# Fitting a nanobody to an exposed tryptophan and its polar surroundings

How does a protein cover a greasy patch while satisfying the polar groups around it? That was the problem posed by this site on the FAD assembly factor SdhE from Legionellales. A helix presented a tryptophan and a methionine, and nearby lay glutamines, arginines and acidic residues, which give up their water at a cost unless they find new hydrogen-bond partners.

The target sequence was: MSESESFGLQQVRWMARRGMLELDLLFNRFVDAHFLSLSIEEQVCLVDLLQEQDTTLYDWFFSTQQPEREDFVSLVSKIKHVQSV

The starting nanobody was: EVQLVESGGGLVQPGGSLRLSCAASGFTFSDSIMAWFRQAPGKEREFVAESKSVDNINYGASVVGRFTMSRDDSKNTVYLQMNSLRAEDTAVYYCAAMAKRIGGSRRAYWGQGTLVTVSS

In silico complex, binder last:
């Protein structure tokens, strides 16, 4: 997606909204605080990550499951560290 | 295969009106969140409106009161009625869907866009 390698903040906010409160808070806080400071590769990875279903994401962030993609593993770890509360 | 096809763009004078359409296929339309975004030259895509359902529609601050989004689940189509158009409304307007592809995962999909030019 050559013309969409650069993502707008409003676009990503819209994609980041979730039906589960825990995920919604997690992603909205991360996007608002950190999205624009991510590398282009990390931004693309985040957009891919946001395509996953709520139950899968919940398991990665709040349970014991890990993604198979290594870039997802790294990004999930980064999001968890930034959002430690 | 998911397709979103916008139409209805064109040249219009300030104060005028246009109605955009987006025909959708390849996913369960009634379960989807549909949206309009726009991108002016040199700017990021800006949120215009979203429809979570026929009765649940939200607008961006810059268009509230002037634009009306609607959806017809029987025709798999969303509309954007744009009234009181201004020069700053000039942009490519994109249809978007947050939807589950038939046999696949839920994803964001984007149309190719339709150009709206508001020029005095």
């Amino acid at each position: 997606m050559s013309e969409s390698e650069s993502f707008g903040l409003q676009q990503v906010r819209w994609m980041a909204r979730r039906g589960m409160l825990e995920l919604d808070l997690l992603f909205n806080r991360f996007v608002d605080a950190h999205f624009l400071s991510l590398s282009i590769e990390e931004q693309v990875c985040l957009v891919d990550l946001l395509q996953e279903q709520d139950t899968t994401l919940y398991d990665w962030f709040f349970s014991t499951q890990q993604p198979e993609r290594e870039d997802f593993v790294s990004l999930v770890s980064k999001i968890k560290h930034v959002q430690s509360v | 295969e998911v397709q979103l096809v916008e139409s209805g763009g064109g040249l219009v004078q300030p104060g005028g009106s246009l109605r955009l359409s987006c025909a959708a296929s390849g996913f369960t339309f009634s379960d989807s969140i549909m949206a309009w975004f726009r991108q002016a030259p040199g700017k990021e895509r800006e949120f215009v409106a979203e429809s979570k359902s026929v009765d649940n529609i939200n607008y961006g601050a810059s268009v509230v009161g002037r634009f009306t989004m609607s959806r017809d689940d029987s025709k798999n189509t969303v509309y954007l009625q744009m009234n009181s158009l201004r020069a700053e409304d000039t942009a490519v307007y994109y249809c978007a869907a947050m939807a589950k592809r038939i046999g696949g995962s839920r994803r964001a999909y984007w149309g190719q866009g339709t150009l709206v030019t508001v020029s005095s």

All the structures and binding outcomes here were computed rather than measured. Residues are numbered sequentially along each chain, not by an antibody scheme.

In the starting model, the binder's Ala35, Phe37, Phe47, Ala96, Met98 and Trp110 surrounded target Trp14, and binder Glu50 hydrogen-bonded to it. Arg107 and Ala108, in the binder's CDR3 loop, reached target Gln51. In each round a script edited the best binder so far, which we will call the parent.

## Round 1: A35S and R107H

We begin with A35S in CDR1 and R107H in CDR3, which greatly reduced predicted binding. In the parent, binder Ala35 lay against target Trp14, and binder Arg107 against target Gln51. The variant could not be placed reliably, so its contacts were unknown. A hydroxyl may have been unwelcome beside the tryptophan ring, or histidine may have lacked arginine's reach. The parent stayed.

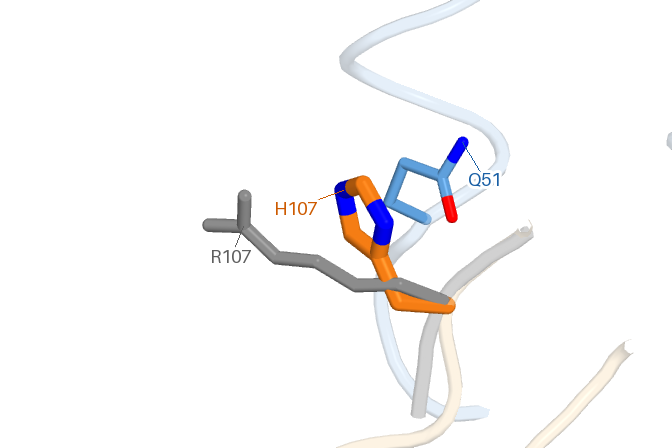
R107H near target Gln51, with the variant laid onto the parent's pose, the old side chain in gray, the new one in orange and the target in blue. In every panel, a dashed line is a polar contact in that particular model; a bond that most other predictions lack is treated as absent in the text.

## Round 2: I102P and S105G

I102P and S105G, both in CDR3, were predicted to strengthen binding. Neither position had made a lasting contact before, and Pro102 still made none. But the backbone of Gly105 now hydrogen-bonded to target Asp54, and binder Arg101 gained a bond to the backbone of target Gln51. Proline restricts a backbone while glycine frees it, so together they may have favored a better-fitting loop. This design became the parent.

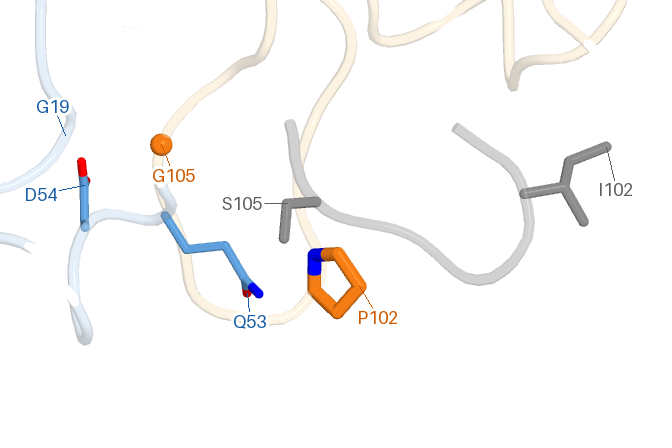
S105G and I102P with target Gly19, Gln53 and Asp54, the old binder laid onto the new pose.

## Round 3: M98Y and R107D

With M98Y and R107D, predicted binding was sharply reduced. Binder Met98 had rested on target Trp14 and Met15, and binder Arg107 on target Gln51. No dependable pose emerged for the variant. A rigid tyrosine might not fit where methionine could bend, and aspartate both shortened a side chain and reversed its charge. Either could have been responsible, and neither was kept.

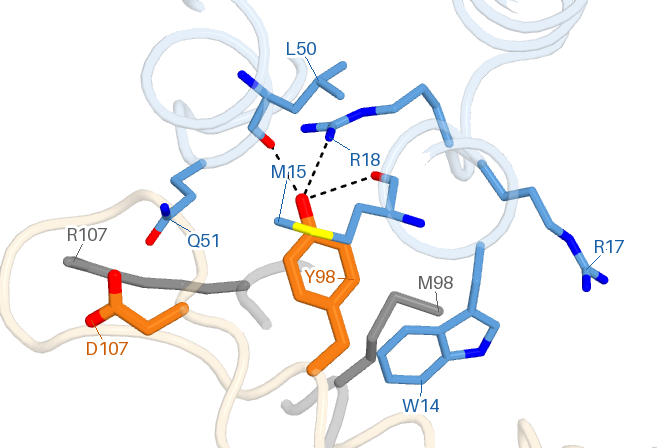
M98Y and R107D among target Trp14, Met15, Arg17, Arg18, Leu50 and Gln51.

## Round 4: A96F and G103I

Next came A96F and G103I, which were predicted to weaken binding greatly. Binder Ala96 had touched target Trp14, while binder Gly103 shared a backbone-to-backbone hydrogen bond with target Thr55. The variant's placement was uncertain. Phenylalanine plausibly took up space that the tryptophan needed, though a branched isoleucine could also have strained the loop. Both edits were dropped.

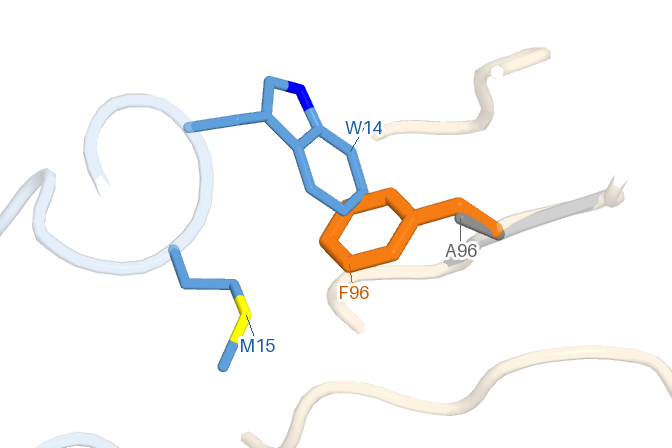
A96F beside target Trp14 and Met15, with the variant laid onto the parent's pose.

## Round 5: I33Y and R101S

I33Y and R101S reduced predicted binding by a wide margin. Binder Ile33 had only grazed target Trp14 and Arg17, whereas binder Arg101 had bonded to the backbone of target Gln51 and leaned on target Gln53. Without a trustworthy new pose, we can only suggest that tyrosine crowded the edge of the site or that serine offered too little surface. The parent stood.

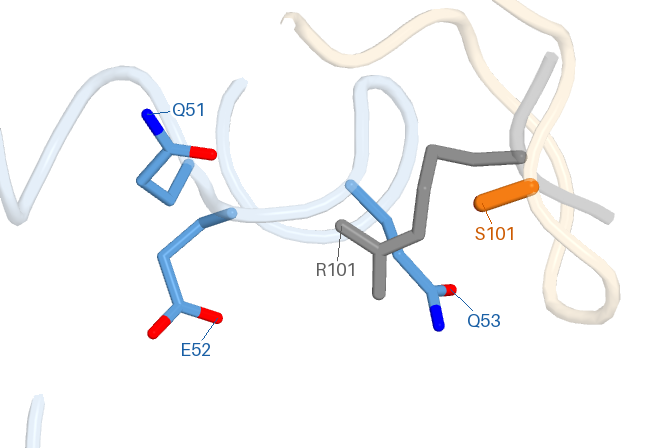
R101S with target Gln51, Glu52 and Gln53.

## Round 6: P102H and G104R

The pair P102H and G104R was predicted to weaken binding. Binder Pro102 had no regular partner, but binder Gly104 had been hydrogen-bonded to target Asp54, backbone to backbone. An arginine near an aspartate might sound attractive, yet the variant found no convincing pose. Losing the proline or the glycine may have changed the loop's shape, and the edits were set aside.

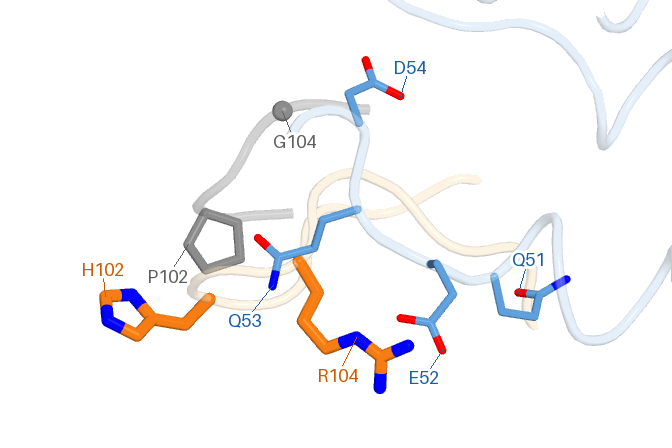
G104R and P102H near target Gln51 through Asp54, with the variant laid onto the parent's pose.

## Round 7: G104A and G105N

Predicted binding was reduced by G104A and G105N. Both binder glycines had used their backbones to bond to target Asp54. Now Ala104 merely brushed that residue, and Asn105 lay on target Gln53. Binder Arg101 and Ala108 also lost their hydrogen bonds to target Gln51. New packing, of binder Arg106 on target Arg18 and binder Ala108 on target Trp14, apparently did not compensate. The glycines stayed.

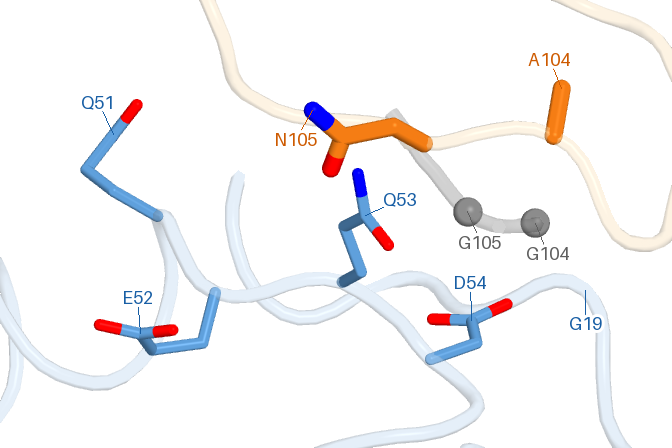
G105N and G104A with target Gly19 and Gln51 through Asp54.

## Round 8: R101A and G104D

R101A together with G104D was predicted to weaken binding. Binder Ala101 kept none of arginine's contacts with target Gln51 and Gln53. Binder Asp104 lost the backbone bond to target Asp54 and only skimmed target Gln53, and binder Ala108 no longer bonded to target Gln51. Every replacement of Gly104 had now fared poorly, which suggested that glycine suited this turn, although it was never edited alone. The parent was retained.

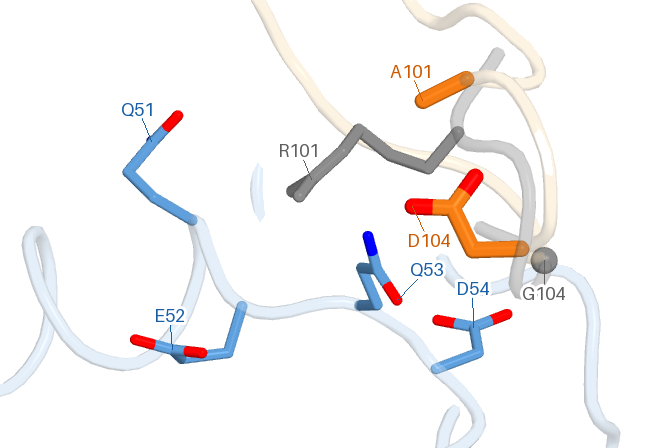
R101A and G104D beside target Gln51, Glu52, Gln53 and Asp54.

## Round 9: A97E and P102E

A97E and P102E left predicted binding much reduced. Binder Ala97 had made only glancing contact with target Trp14, binder Pro102 had made no consistent contact, and the variant had no reliable pose. The contacts therefore explained little. One possibility is that a charge at the base of CDR3 disturbed the binder's own packing. Neither edit went forward.

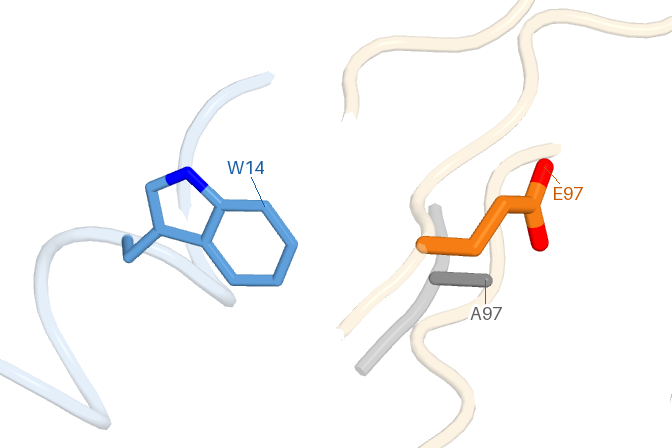
A97E near target Trp14.

## Round 10: I33T and R101L

With I33T and R101L, predicted binding was improved. The edited residues themselves did little: Thr33 grazed target Trp14, and Leu101 grazed target Gln51 without arginine's hydrogen bond. Binder Ala108 lost its bond to that glutamine too.

The gains appeared elsewhere. Binder Arg106 hydrogen-bonded to the backbones of target Met15 and Arg17, and binder Phe37 met target Gln10. The edits may thus have worked indirectly, by letting CDR3 settle differently. Both entered the new parent.

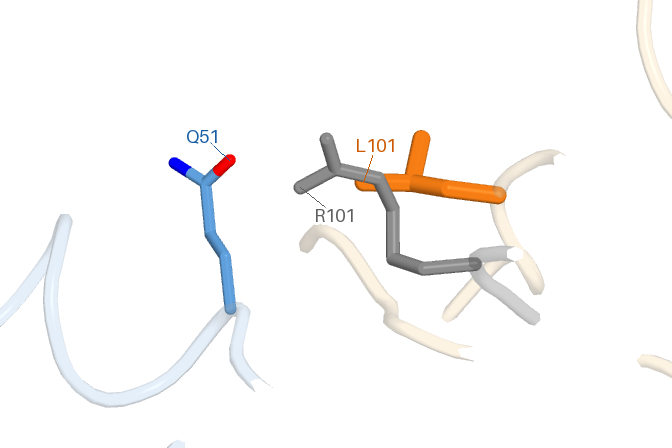
R101L near target Gln51, with the old binder laid onto the new pose.

## Round 11: M98Q and L101R

M98Q and the reversal L101R were predicted to weaken binding. Binder Gln98 still lay on target Trp14 and added a bond to its backbone, but gave up methionine's contact with target Met15. Binder Arg101 returned to target Gln53, and binder Ala108 regained its bond to target Gln51. Meanwhile, binder Arg106 lost its bonds to the backbones of target Met15 and Arg17. That loss, or the poorer nonpolar packing, may have outweighed the gains. The parent remained.

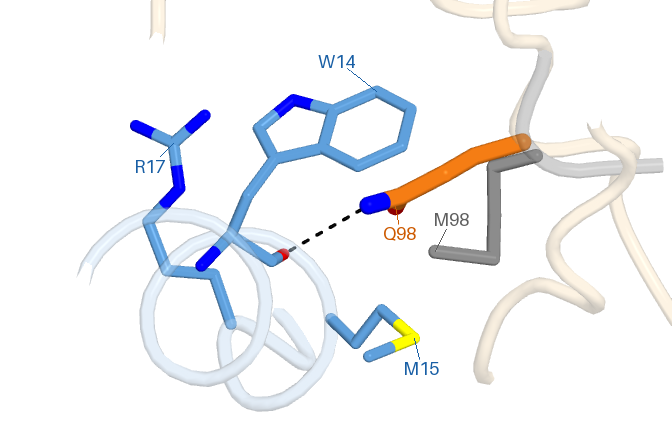
M98Q with target Trp14, Met15 and Arg17.

## Round 12: S53T and K100H

S53T in CDR2 and K100H in CDR3 greatly reduced predicted binding. Neither binder position held a steady contact before or after, so direct contacts did not explain the result. Farther away, binder Phe37 left target Gln10, and binder Arg106 lost its bond to target Met15 and its packing on target Arg18. The edited residues may have helped support the loops, and the edits were discarded.

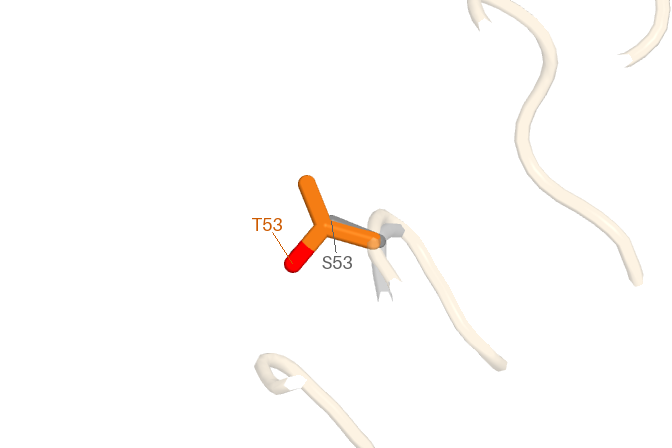
S53T, with the old binder laid onto the new pose and no target residue close enough to draw.

## Round 13: S32A and G103S

S32A and G103S improved predicted binding. Binder position 32 had no lasting target contact in either form, and binder Ser103 made the same backbone hydrogen bond to target Gln53 that glycine had made in this parent. The contacts offered no explanation, though a subtle change in loop preference was possible. Both edits were carried forward.

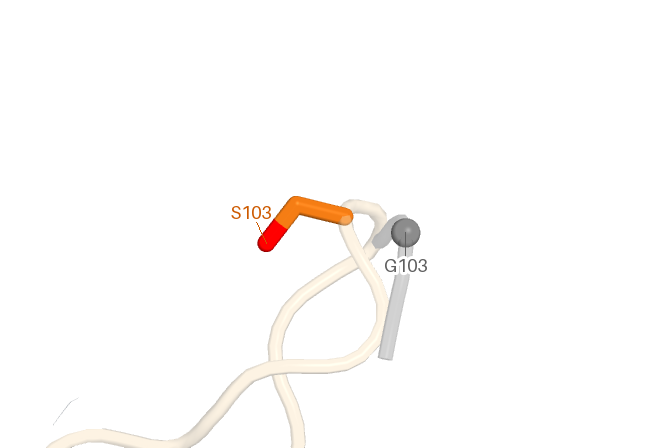
G103S, with no target residue near enough to be drawn.

## Round 14: A96P and R106P

A96P and R106P were predicted to weaken binding severely. Binder Ala96 had sat against target Trp14. Binder Arg106 had bonded to the backbones of target Met15, Arg17 and Gln51, and lay along target Arg18 despite their like charges. The variant could not be positioned with confidence. Proline lacks both arginine's side-chain donors and a backbone NH, so it probably could not sustain that network, and at position 96 it may have distorted the strand. The parent was kept.

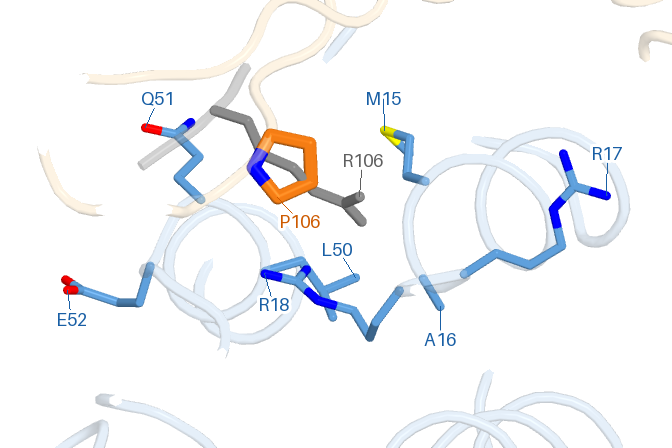
R106P with target Met15 through Arg18 and Leu50 through Glu52, the variant laid onto the parent's pose.

## Round 15: G105D and R107P

After G105D and R107P, predicted binding was reduced. Binder Gly105 had lightly touched target Gln51, Glu52 and Gln53, and aspartate now put a negative charge close to that glutamate. Binder Pro107 scarcely reached target Gln51, where arginine had packed. Binder Phe47 also left target Trp14, and binder Arg106 lost its bond to target Met15 and its packing on target Arg18. Repulsion and lost packing were both plausible causes, and neither edit was adopted.

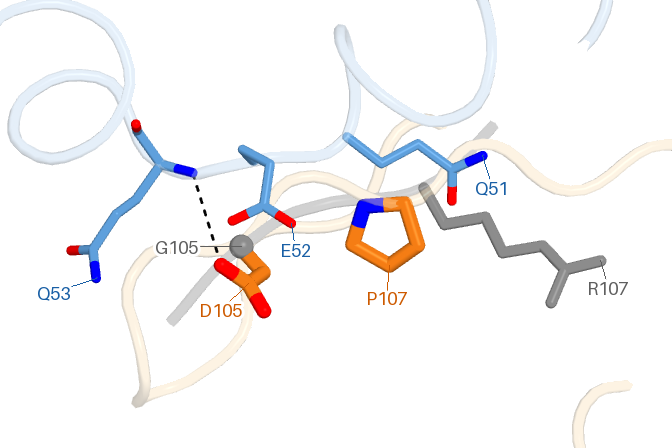
G105D and R107P beside target Gln51, Glu52 and Gln53.

## Round 16: L101V and A108P

L101V and A108P were predicted to strengthen binding. Where binder Leu101 had grazed target Gln51, Val101 rested on target Gln53. Binder Pro108 kept alanine's contact with target Met15 and extended it to target Leu50 and Gln51.

The pose shifted as well. Binder Phe47 left target Trp14 and took over from binder Phe37 against target Gln10. Binder Met98 reached target Arg18, the backbone of binder Gly105 bonded to target Gln53, and binder Arg106 lost its bond to target Met15. Compact nonpolar side chains may have allowed a closer fit, though neither edit was tested alone. Both were kept.

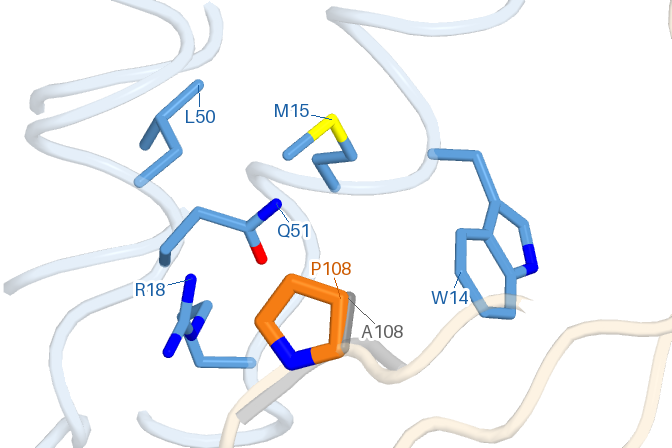
A108P with target Trp14, Met15, Arg18, Leu50 and Gln51, the old binder laid onto the new pose.

## The edits together: S32A, I33T, R101V, I102P, G103S, S105G and A108P

The design from round 16 was the best overall, with a confidently modelled interface and predicted binding greatly improved over the start.

Its sequence was: EVQLVESGGGLVQPGGSLRLSCAASGFTFSDATMAWFRQAPGKEREFVAESKSVDNINYGASVVGRFTMSRDDSKNTVYLQMNSLRAEDTAVYYCAAMAKVPSGGRRPYWGQGTLVTVSS

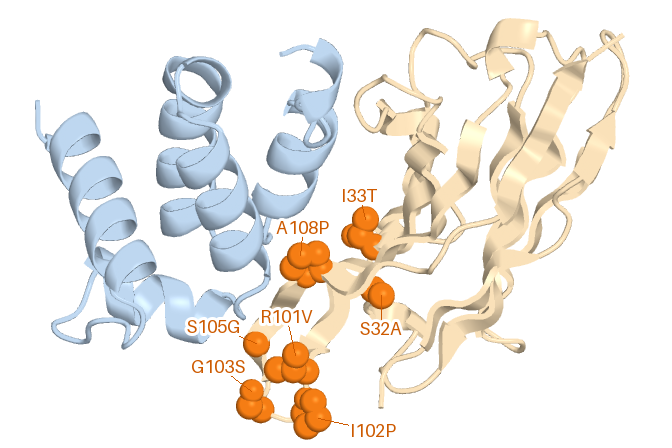
The whole final complex, with the target in pale blue, the binder in pale orange and the side chains that differ from the start as orange spheres.

So what did this target want? The predictions favored a nonpolar pocket for target Trp14, built from the binder's small Ala35 and Ala96, flexible Met98, and aromatic Phe37 and Trp110, with Glu50 supplying a hydrogen bond. Beside it, the binder's framework residues Glu44, Arg45 and Phe47 met target Gly8, Gln11 and Gln10, respectively.

Along the target's stretch from Leu50 to Asp54, they favored a CDR3 that combined compact packing, from binder Val101 and Pro108, with hydrogen bonds. Binder Ser103 and Gly105 bonded to target Gln53, binder Arg106 used its backbone to engage target Arg18 and Asp54, and the long side chain of binder Arg107 held target Gln51. Proline at binder position 102 and glycines at 104 and 105 appeared to suit the turn.

Because the edits came in pairs, the warnings are inferences. The predictions disfavored designs that put bulkier or more polar residues around the tryptophan, added acidic residues to CDR3, or replaced the binder's Gly104, Gly105, Arg106 or Arg107. They favored keeping the pocket roomy and nonpolar, and the loop's backbone free to hydrogen-bond along the target's polar edge.